Scientist: The target is a CheW-like domain-containing protein from Natronoarchaeaceae: MSTELPEKLLELDDEEAGDRDPDPQEEDEETEERERFVVFRIGADRYAVDVESVRSVVEVGEYTRVPRSSDAIDGVMDLRGDITAIIDPRVYLPVGESVSSDLEDQRVLVFDRSSDRQGAGIRVDRVTGVESIPVSRIYRRPAPEAGVDDAALAHELVRAVISDPSDDTRISLLDVEGLVAVAGDA

The starting binder is a nanobody, numbered sequentially along its chain: QGQLVESGGGLVQPGGSLRLSCADAGSSFQLFTMAWYRQAPGKERELVARISMLGDTDYADFVKGRFTISRDNAKSTLYLQMNSLKPEDTAMYYCARQDFNHGEPLFYWGQGTRVTVSA

A model of the two together, with the target as the first chain:
């Protein structure tokens, strides 16, 4: 065999030897369990859905109005051949303050539905992104010490509240199946 | 996390072109902000380009129109088309998937692919 070694005078050197040391697994400790959510705003309030329930996020396109369906249905959009009913969640959720609208920031969250029925999505005012949330911050029952009172969980479409102790802001985790069902799309 | 695997690096002359690819083996690729970073020897890792879930792009000033970031959500693949390469572009290039923790960026990194631009 040829001179395969002169390795690595390099460890006496610096990380410029180019290699990050072959790290031990970064998760060799018990890390707290986390869940991922798509976080978005409707008005001044923040909401979340499980990341797996979202197929895609798209810009608000041209609607085709549907002759008097549910008041919650803005219309349908043709998303590359997938006709998707667009739900206005404001019909079912508490109306937050009407902040100055950034219409260009509005998006449609298209849900990942395994049925062979018409697709569904919701129109939201802004998508923040995907957040990785410790399970210990997800409250399915009131927790006054975390700022989660009975009122925070009272709405039938809110299945949990994510409490962020750093700024008193709360995020309401939505029941996607319930939302689509009340809109009459099932 | 799913693994990110970069490819397409190599040796190229000044003025040449390369196309980097990054395959994401994880799920939900289409929902993440994706980015290319680079690190030259002796320097800190720096942003090259970023693309949001909606395709909005953001480029570092040094790119000056020479590079184009793009994504193919159906193939879970991120791309960087690099044109008019200069010796200063020599670096290890990393694919990154970005989500957030309390509003702060949280990065998941690939192993990197080396780009060398020399006469």
């Amino acid at each position: 065999m040829s001179t395969e070694l002169p390795e690595k005078l390099l460890e006496l050197d610096d990380e410029e030897a180019g290699d990050r040391d072959p790290d031990p697994q970064e998760e060799d400790e018990e890390t707290e369990e986390r869940e991922r959510f798509v976080v978005f705003r409707i008005g001044a309030d923040r909401y979340a859905v499980d990341v797996e329930s979202v197929r895609s996020v798209v810009e608000v396109g041209e609607y085709t109005r549907v002759p008097r369906s549910s008041d919650a249905i803005d219309g349908v959009m043709d998303l590359r051949g997938d006709i998707t009913a667009i739900i206005d969640p404001r019909v079912y959720l508490p109306v937050g303050e009407s902040v100055s609208s950034d219409l260009e920031d509005q998006r449609v969250l298209v849900f990942d539905r395994s049925s062979d029925r018409q697709g569904a999505g919701i129109r939201v005012d802004r998508v923040t992104g995907v957040e990785s949330i410790p399970v210990s911050r997800i409250y399915r029952r009131p927790a006054p010490e975390a700022g989660v009172d009975d009122a925070a969980l009272a709405h039938e479409l809110v299945r949990a509240v994510i409490s962020d102790p750093s700024d008193d802001t709360r995020i309401s985790l939505l029941d996607v199946e319930g939302l689509v069902a009340v809109a009459g799309d099932a | 996390q799913g693994q990110l695997v970069e490819s397409g690096g190599g040796l190229v002359q000044p003025g040449g072109s390369l196309r980097l690819s990054c395959a994401d083996a994880g799920s939900s690729f289409q929902l993440f902000t994706m980015a290319w970073y680079r690190q030259a020897p002796g320097k800190e890792r720096e942003l090259v380009a970023r693309i949001s879930m909606l395709g909005d792009t953001d480029y570092a000033d040094f790119v000056k129109g020479r590079f184009t970031i793009s994504r193919d959500n159906a193939k879970s693949t991120l791309y960087l088309q690099m044109n008019s390469l200069k010796p200063e572009d020599t670096a290890m290039y990393y694919c990154a998937r970005q989500d957030f923790n309390h509003g702060e960026p949280l990065f998941y990194w690939g192993q990197g692919t080396r780009v060398t631009v020399s006469a």

All structures and binding effects here are computed predictions, not measurements.

Would the binder bind better or worse after its Phe100Leu mutation?

Colleague: Better, by prediction, so this mutant becomes the baseline. In CDR3, leucine keeps phenylalanine's backbone hydrogen bonds to target Val130 and Ser132 and its contact with Glu131. It also reaches target Thr128, and binder His102 gains a hydrogen bond to target Asp167 as the pose shifts. Leucine may fit this strand more comfortably.

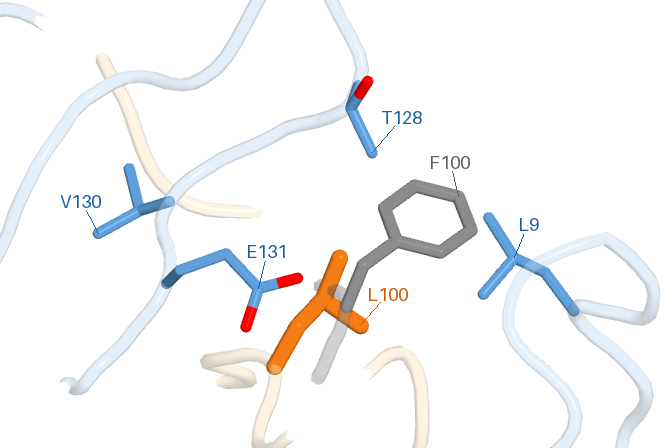
Phe100Leu is shown with the old side chain gray, the new one orange, and target Thr128, Val130 and Glu131 blue. Throughout, dashed lines are the polar contacts of just the one model drawn; the discussion ignores those that don't recur across predictions.

Scientist: What is the expected effect of Phe107Lys?

Colleague: It is expected to diminish binding greatly. This CDR3 phenylalanine has no consistent target contact, and the mutant cannot be placed reliably, so contacts don't explain the loss. The ring might support the loop's shape.

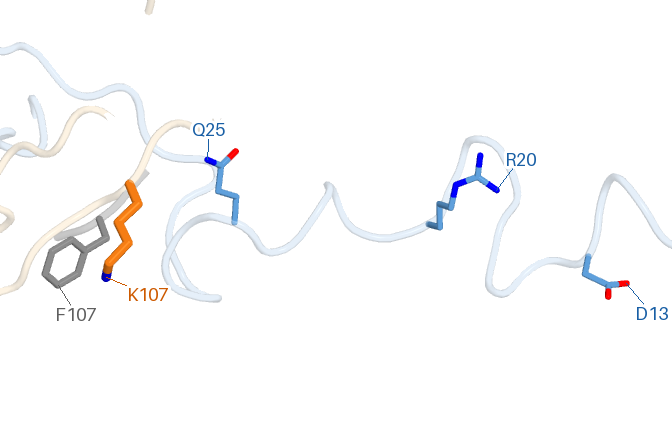
Phe107Lys appears with target Asp13, Arg20 and Gln25.

Scientist: How does binding shift, if at all, with Phe32Leu?

Colleague: It shifts sharply downward in the prediction. The CDR1 phenylalanine rests against target Arg36 and Val130, whereas leucine yields no dependable binding arrangement. Its branched hydrocarbon may be a poor substitute for a flat ring beside arginine.

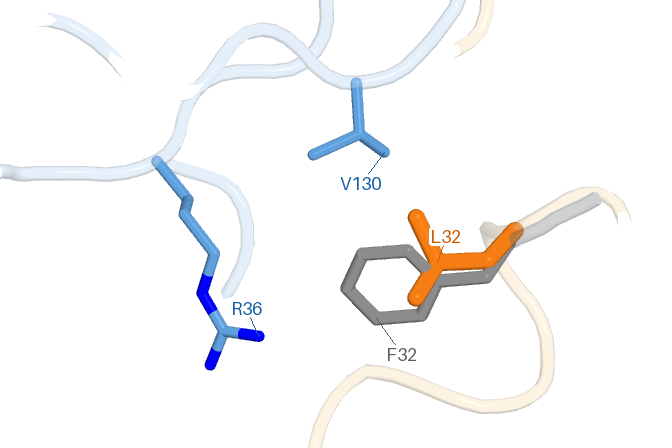
Phe32Leu is overlaid on the baseline pose beside target Arg36 and Val130.

Scientist: Is binding better or worse after Gly103Arg?

Colleague: Far worse, the prediction says. The backbone of this CDR3 glycine hydrogen-bonds to target Glu131; with arginine, the binder's placement is uncertain. A long side chain may crowd the loop.

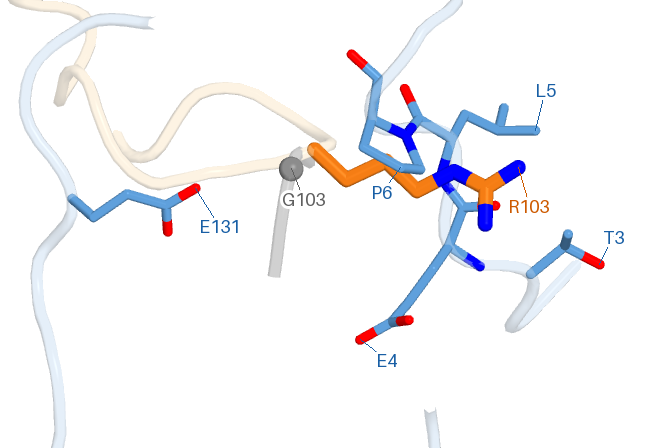
Gly103Arg is overlaid on the baseline pose near target Glu4, Leu5 and Glu131.

Scientist: What should I expect from Gly103Tyr?

Colleague: Greatly diminished binding is expected here too, with no trustworthy pose to show whether the bond to target Glu131 survives. Since charged and aromatic replacements both fare poorly, the loop probably needs glycine's small size or backbone freedom.

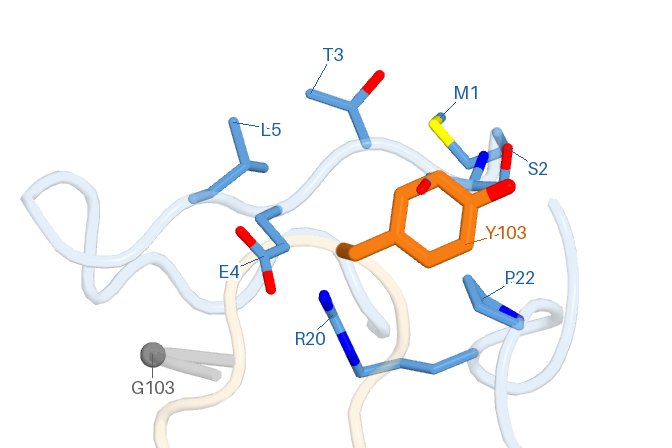
Gly103Tyr is overlaid on the baseline pose near target Glu4, Leu5 and Arg20.

Scientist: Does binding shift with Asp99Glu?

Colleague: It is predicted to shift upward, and the mutation joins Phe100Leu in the baseline. The CDR3 aspartate pairs with target Arg36 in the starting design, but after Phe100Leu it only touches target Ser132. Glutamate lies against Arg36 and forms a salt bridge, plausibly because its extra methylene adds reach. The pose adjusts, bringing binder Leu100 against target Gly129.

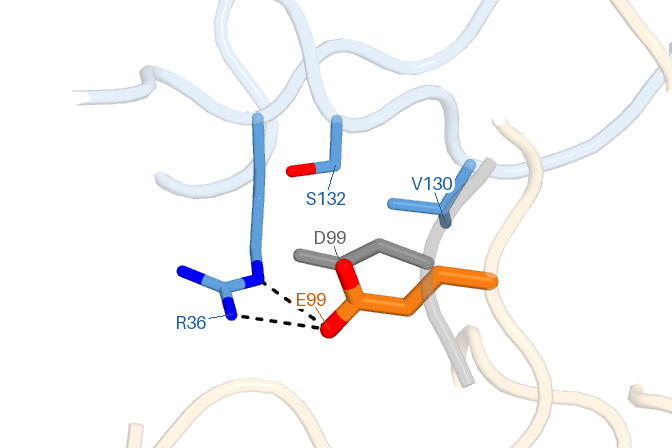
Asp99Glu is shown with target Arg36, Val130 and Ser132.

Scientist: Would the nanobody bind better or worse after Leu31Phe?

Colleague: Much worse, as modelled. This CDR1 leucine nestles against target Val51, Val54 and Ser56, while the phenylalanine mutant finds no convincing pose. That largely nonpolar patch may be too tight for a ring.

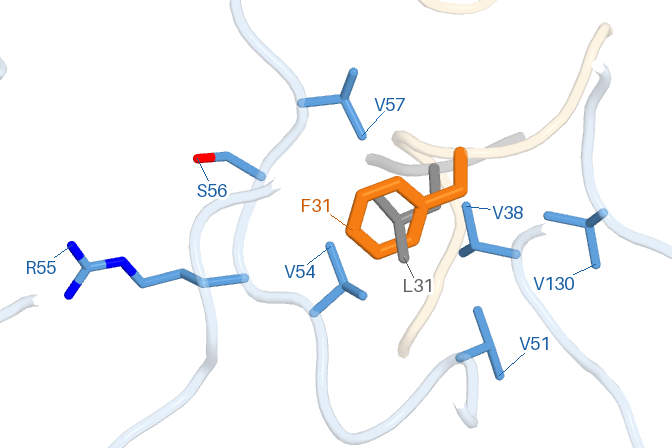
Leu31Phe appears among target Val51, Val54 and Ser56.

Scientist: What is the expected effect of Leu100Glu?

Colleague: Essentially none is expected, so leucine stays. Glutamate retains the backbone bonds to target Val130 and Ser132 and still touches Glu131. Contacts with target Thr128 and Gly129 disappear, as do the backbone bonds from binder His102 and Gly103 to Glu131. Those losses don't explain the tie, but the preserved strand pairing may matter more than a hydrophobic side chain.

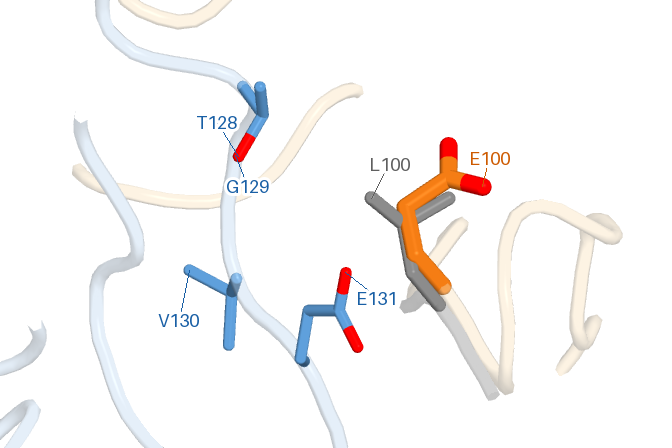
Leu100Glu is shown along target Thr128, Gly129, Val130 and Glu131.

Scientist: How does binding shift, if at all, with His102Phe?

Colleague: Predicted binding shifts strongly upward, and this mutant becomes the baseline. Histidine touches and hydrogen-bonds to target Asp164. Phenylalanine gives up that bond, keeps the backbone bond to target Glu131, and settles among Ile133, Arg137, Ile162, Asp164 and Thr169. Burying a nonpolar ring against the isoleucines probably outweighs both the lost bond and binder Leu100's lost contact with target Thr128.

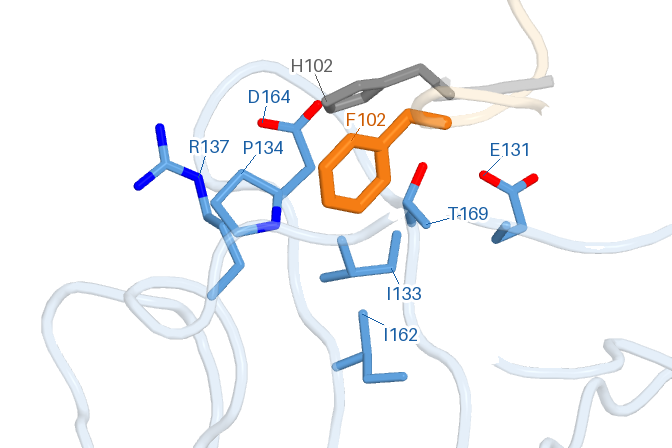
His102Phe is shown with target Ile133, Arg137, Ile162, Asp164 and Thr169.

Scientist: Would the binder do better or worse with Gln30His?

Colleague: Worse, according to the prediction. Either residue hydrogen-bonds from CDR1 to the backbone of target Arg55. However, the binder moves, separating its Leu31 from target Ser56 and its Leu54 from target Val58. The stiffer histidine may keep the bond at the expense of that packing.

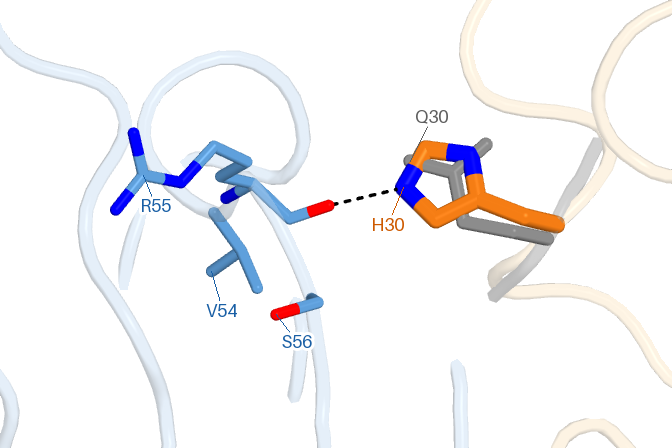
Gln30His appears beside target Val54, Arg55 and Ser56.

Scientist: What effect is Leu100Val expected to have?

Colleague: It is expected to weaken binding substantially. The backbone bonds to target Val130 and Ser132 and the Glu131 contact persist, but valine misses target Gly129, and binder Gly103 loses its bond to Glu131. Valine is shorter than leucine or glutamate and branches closer to the backbone, which may disturb the loop.

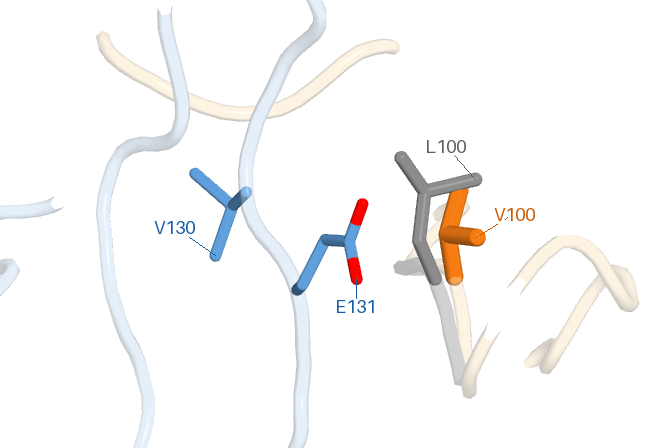
Leu100Val is shown by target Val130 and Glu131, with the old binder overlaid on the new pose.

Scientist: Does Leu54Phe shift binding?

Colleague: Not appreciably in the prediction, so the baseline stands. In CDR2, leucine contacts target Val58 and Arg107, while phenylalanine contacts Val57 and Arg107. Binder Phe102 also trades target Thr169 for Ser163. These look like even exchanges.

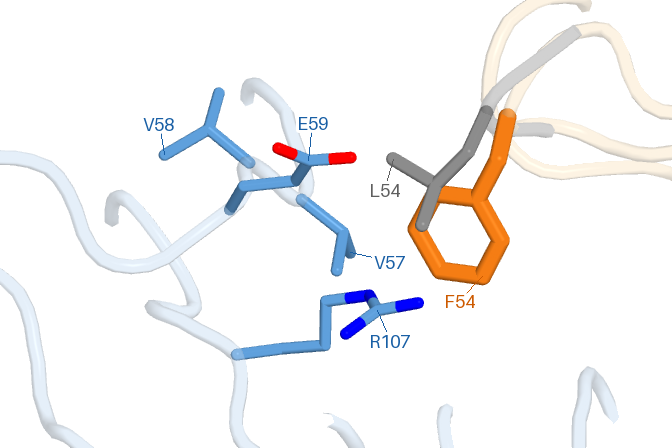
Leu54Phe appears with target Val57, Val58 and Arg107.

Scientist: Is binding better or worse after Glu99Lys?

Colleague: Worse, as computed. Lysine touches target Arg36 and Ser132, but the salt bridge is gone, and binder Phe102 leaves target Thr169. Although binder Arg97 no longer sits near Arg36, replacing that arginine's acidic partner with a positive charge probably costs more than this relief offers.

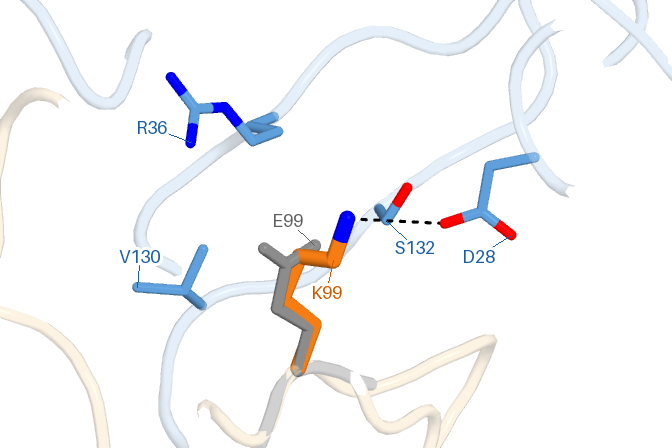
Glu99Lys is shown near target Arg36 and Ser132, with the old binder overlaid on the new pose.

Scientist: What is the expected effect of Leu31Tyr?

Colleague: It is expected to diminish binding severely. Leucine now touches target Val54 and Ser56. Tyrosine adds Val51, Arg55 and Val57, plus hydrogen bonds to the Val54 and Arg55 backbones. Yet binder Leu54 loses target Val58, and binder Phe102 loses target Thr169. As with phenylalanine here, bulk may be the problem, displacing the binder despite the extra local contacts.

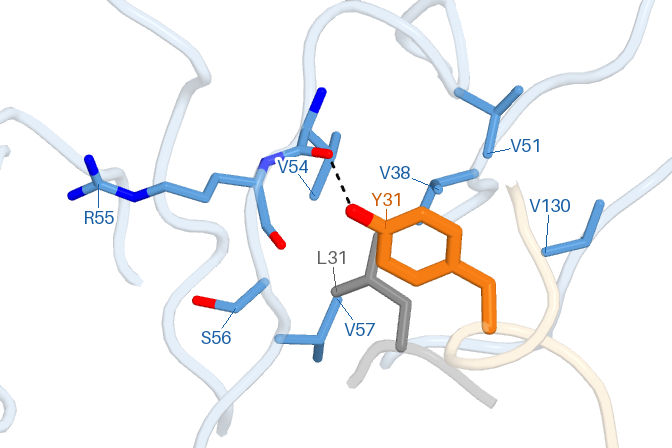
Leu31Tyr appears among target Val51, Val54, Arg55, Ser56 and Val57.

Scientist: How does binding shift, if at all, with Arg97Glu?

Colleague: Predicted binding hardly moves, and arginine stays. This CDR3 arginine lies near the like-charged target Arg36, while glutamate finds no lasting partner. Any repulsion it removes is probably minor.

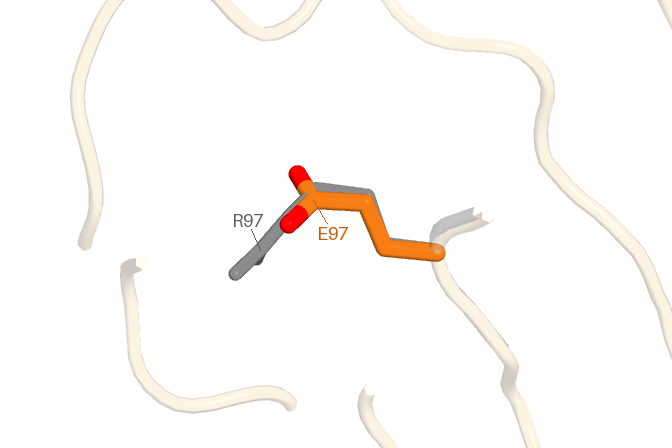
Arg97Glu is shown with the old binder overlaid on the new pose and no target residue near enough to draw.

Scientist: Would binding be better or worse after Asn101Glu?

Colleague: Neither; it is predicted to be similar, so asparagine remains. Its hydrogen bond from CDR3 to target Arg34 becomes a salt bridge, and a backbone bond to target Glu131 appears. The cost of stripping water from the new charge may cancel those gains.

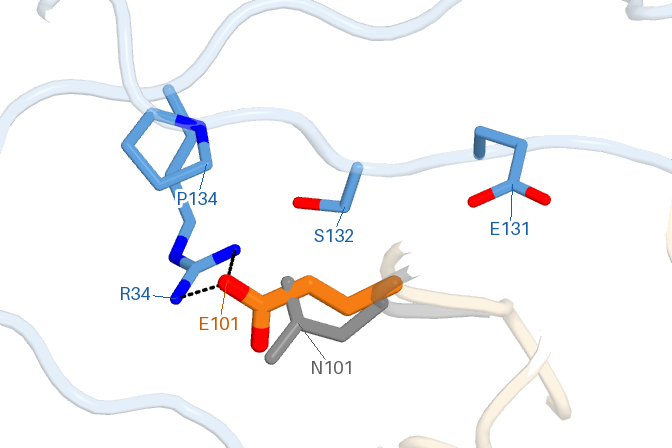
Asn101Glu appears with target Arg34 and Glu131.

Scientist: What should I expect from Phe32Asn?

Colleague: Little effect on binding is expected, and the baseline is unchanged. Ring contacts with target Arg36 and Val130 give way to a hydrogen bond with Arg36. In the altered pose, binder Ser27's backbone also bonds to Arg36, binder Glu99 reaches Val130, and binder Phe102 swaps target Thr169 for Ser163. Asparagine may compensate through polar bonding that leucine's side chain cannot offer.

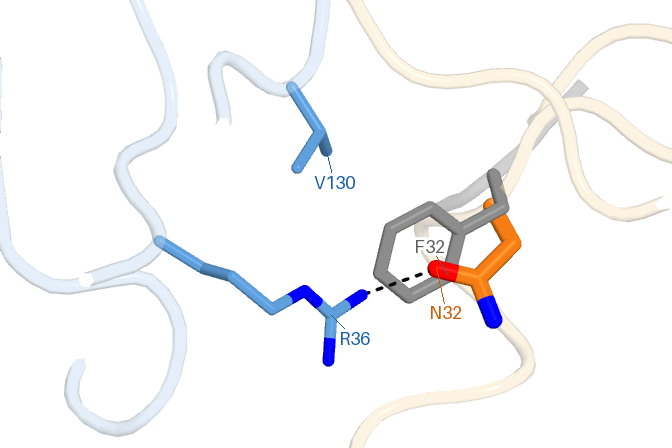
Phe32Asn is shown beside target Arg36 and Val130.

Scientist: Which design ranks best overall?

Colleague: The one combining Asp99Glu, Phe100Leu and His102Phe, which has a confidently modelled interface and is predicted to bind far better than the start: QGQLVESGGGLVQPGGSLRLSCADAGSSFQLFTMAWYRQAPGKERELVARISMLGDTDYADFVKGRFTISRDNAKSTLYLQMNSLKPEDTAMYYCARQELNFGEPLFYWGQGTRVTVSA

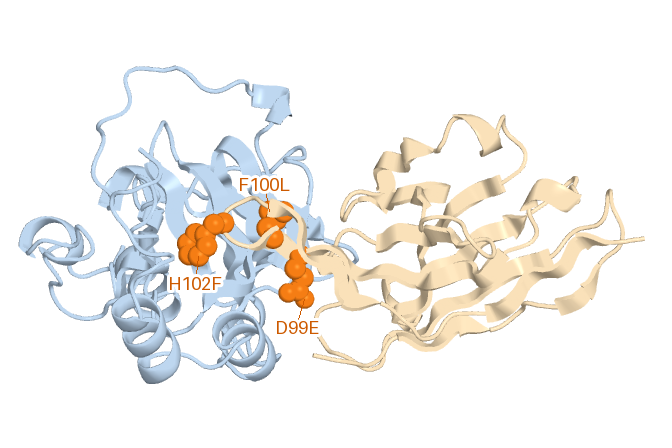
The final complex shows the target pale blue, the binder pale orange, and side chains changed from the start as orange spheres.

Scientist: What does this target want from a binder?

Colleague: The predictions favor a CDR3 whose backbone pairs with the target strand from Val130 to Ser132. Binder position 99 does best with an acid long enough to reach target Arg36, and 100 with leucine or glutamate. Position 101 can offer asparagine or glutamate to target Arg34, while 102 prefers a nonpolar ring against target Ile133 and Ile162.

Elsewhere in the binder, they favor glutamine at 30 and leucine at 31 along target Val54 to Ser56, phenylalanine or asparagine at 32 beside target Arg36, and leucine or phenylalanine at 54 against target Arg107. They argue for keeping binder Gly103 and Phe107, and for avoiding aromatic rings at 31, leucine at 32, lysine at 99 and valine at 100.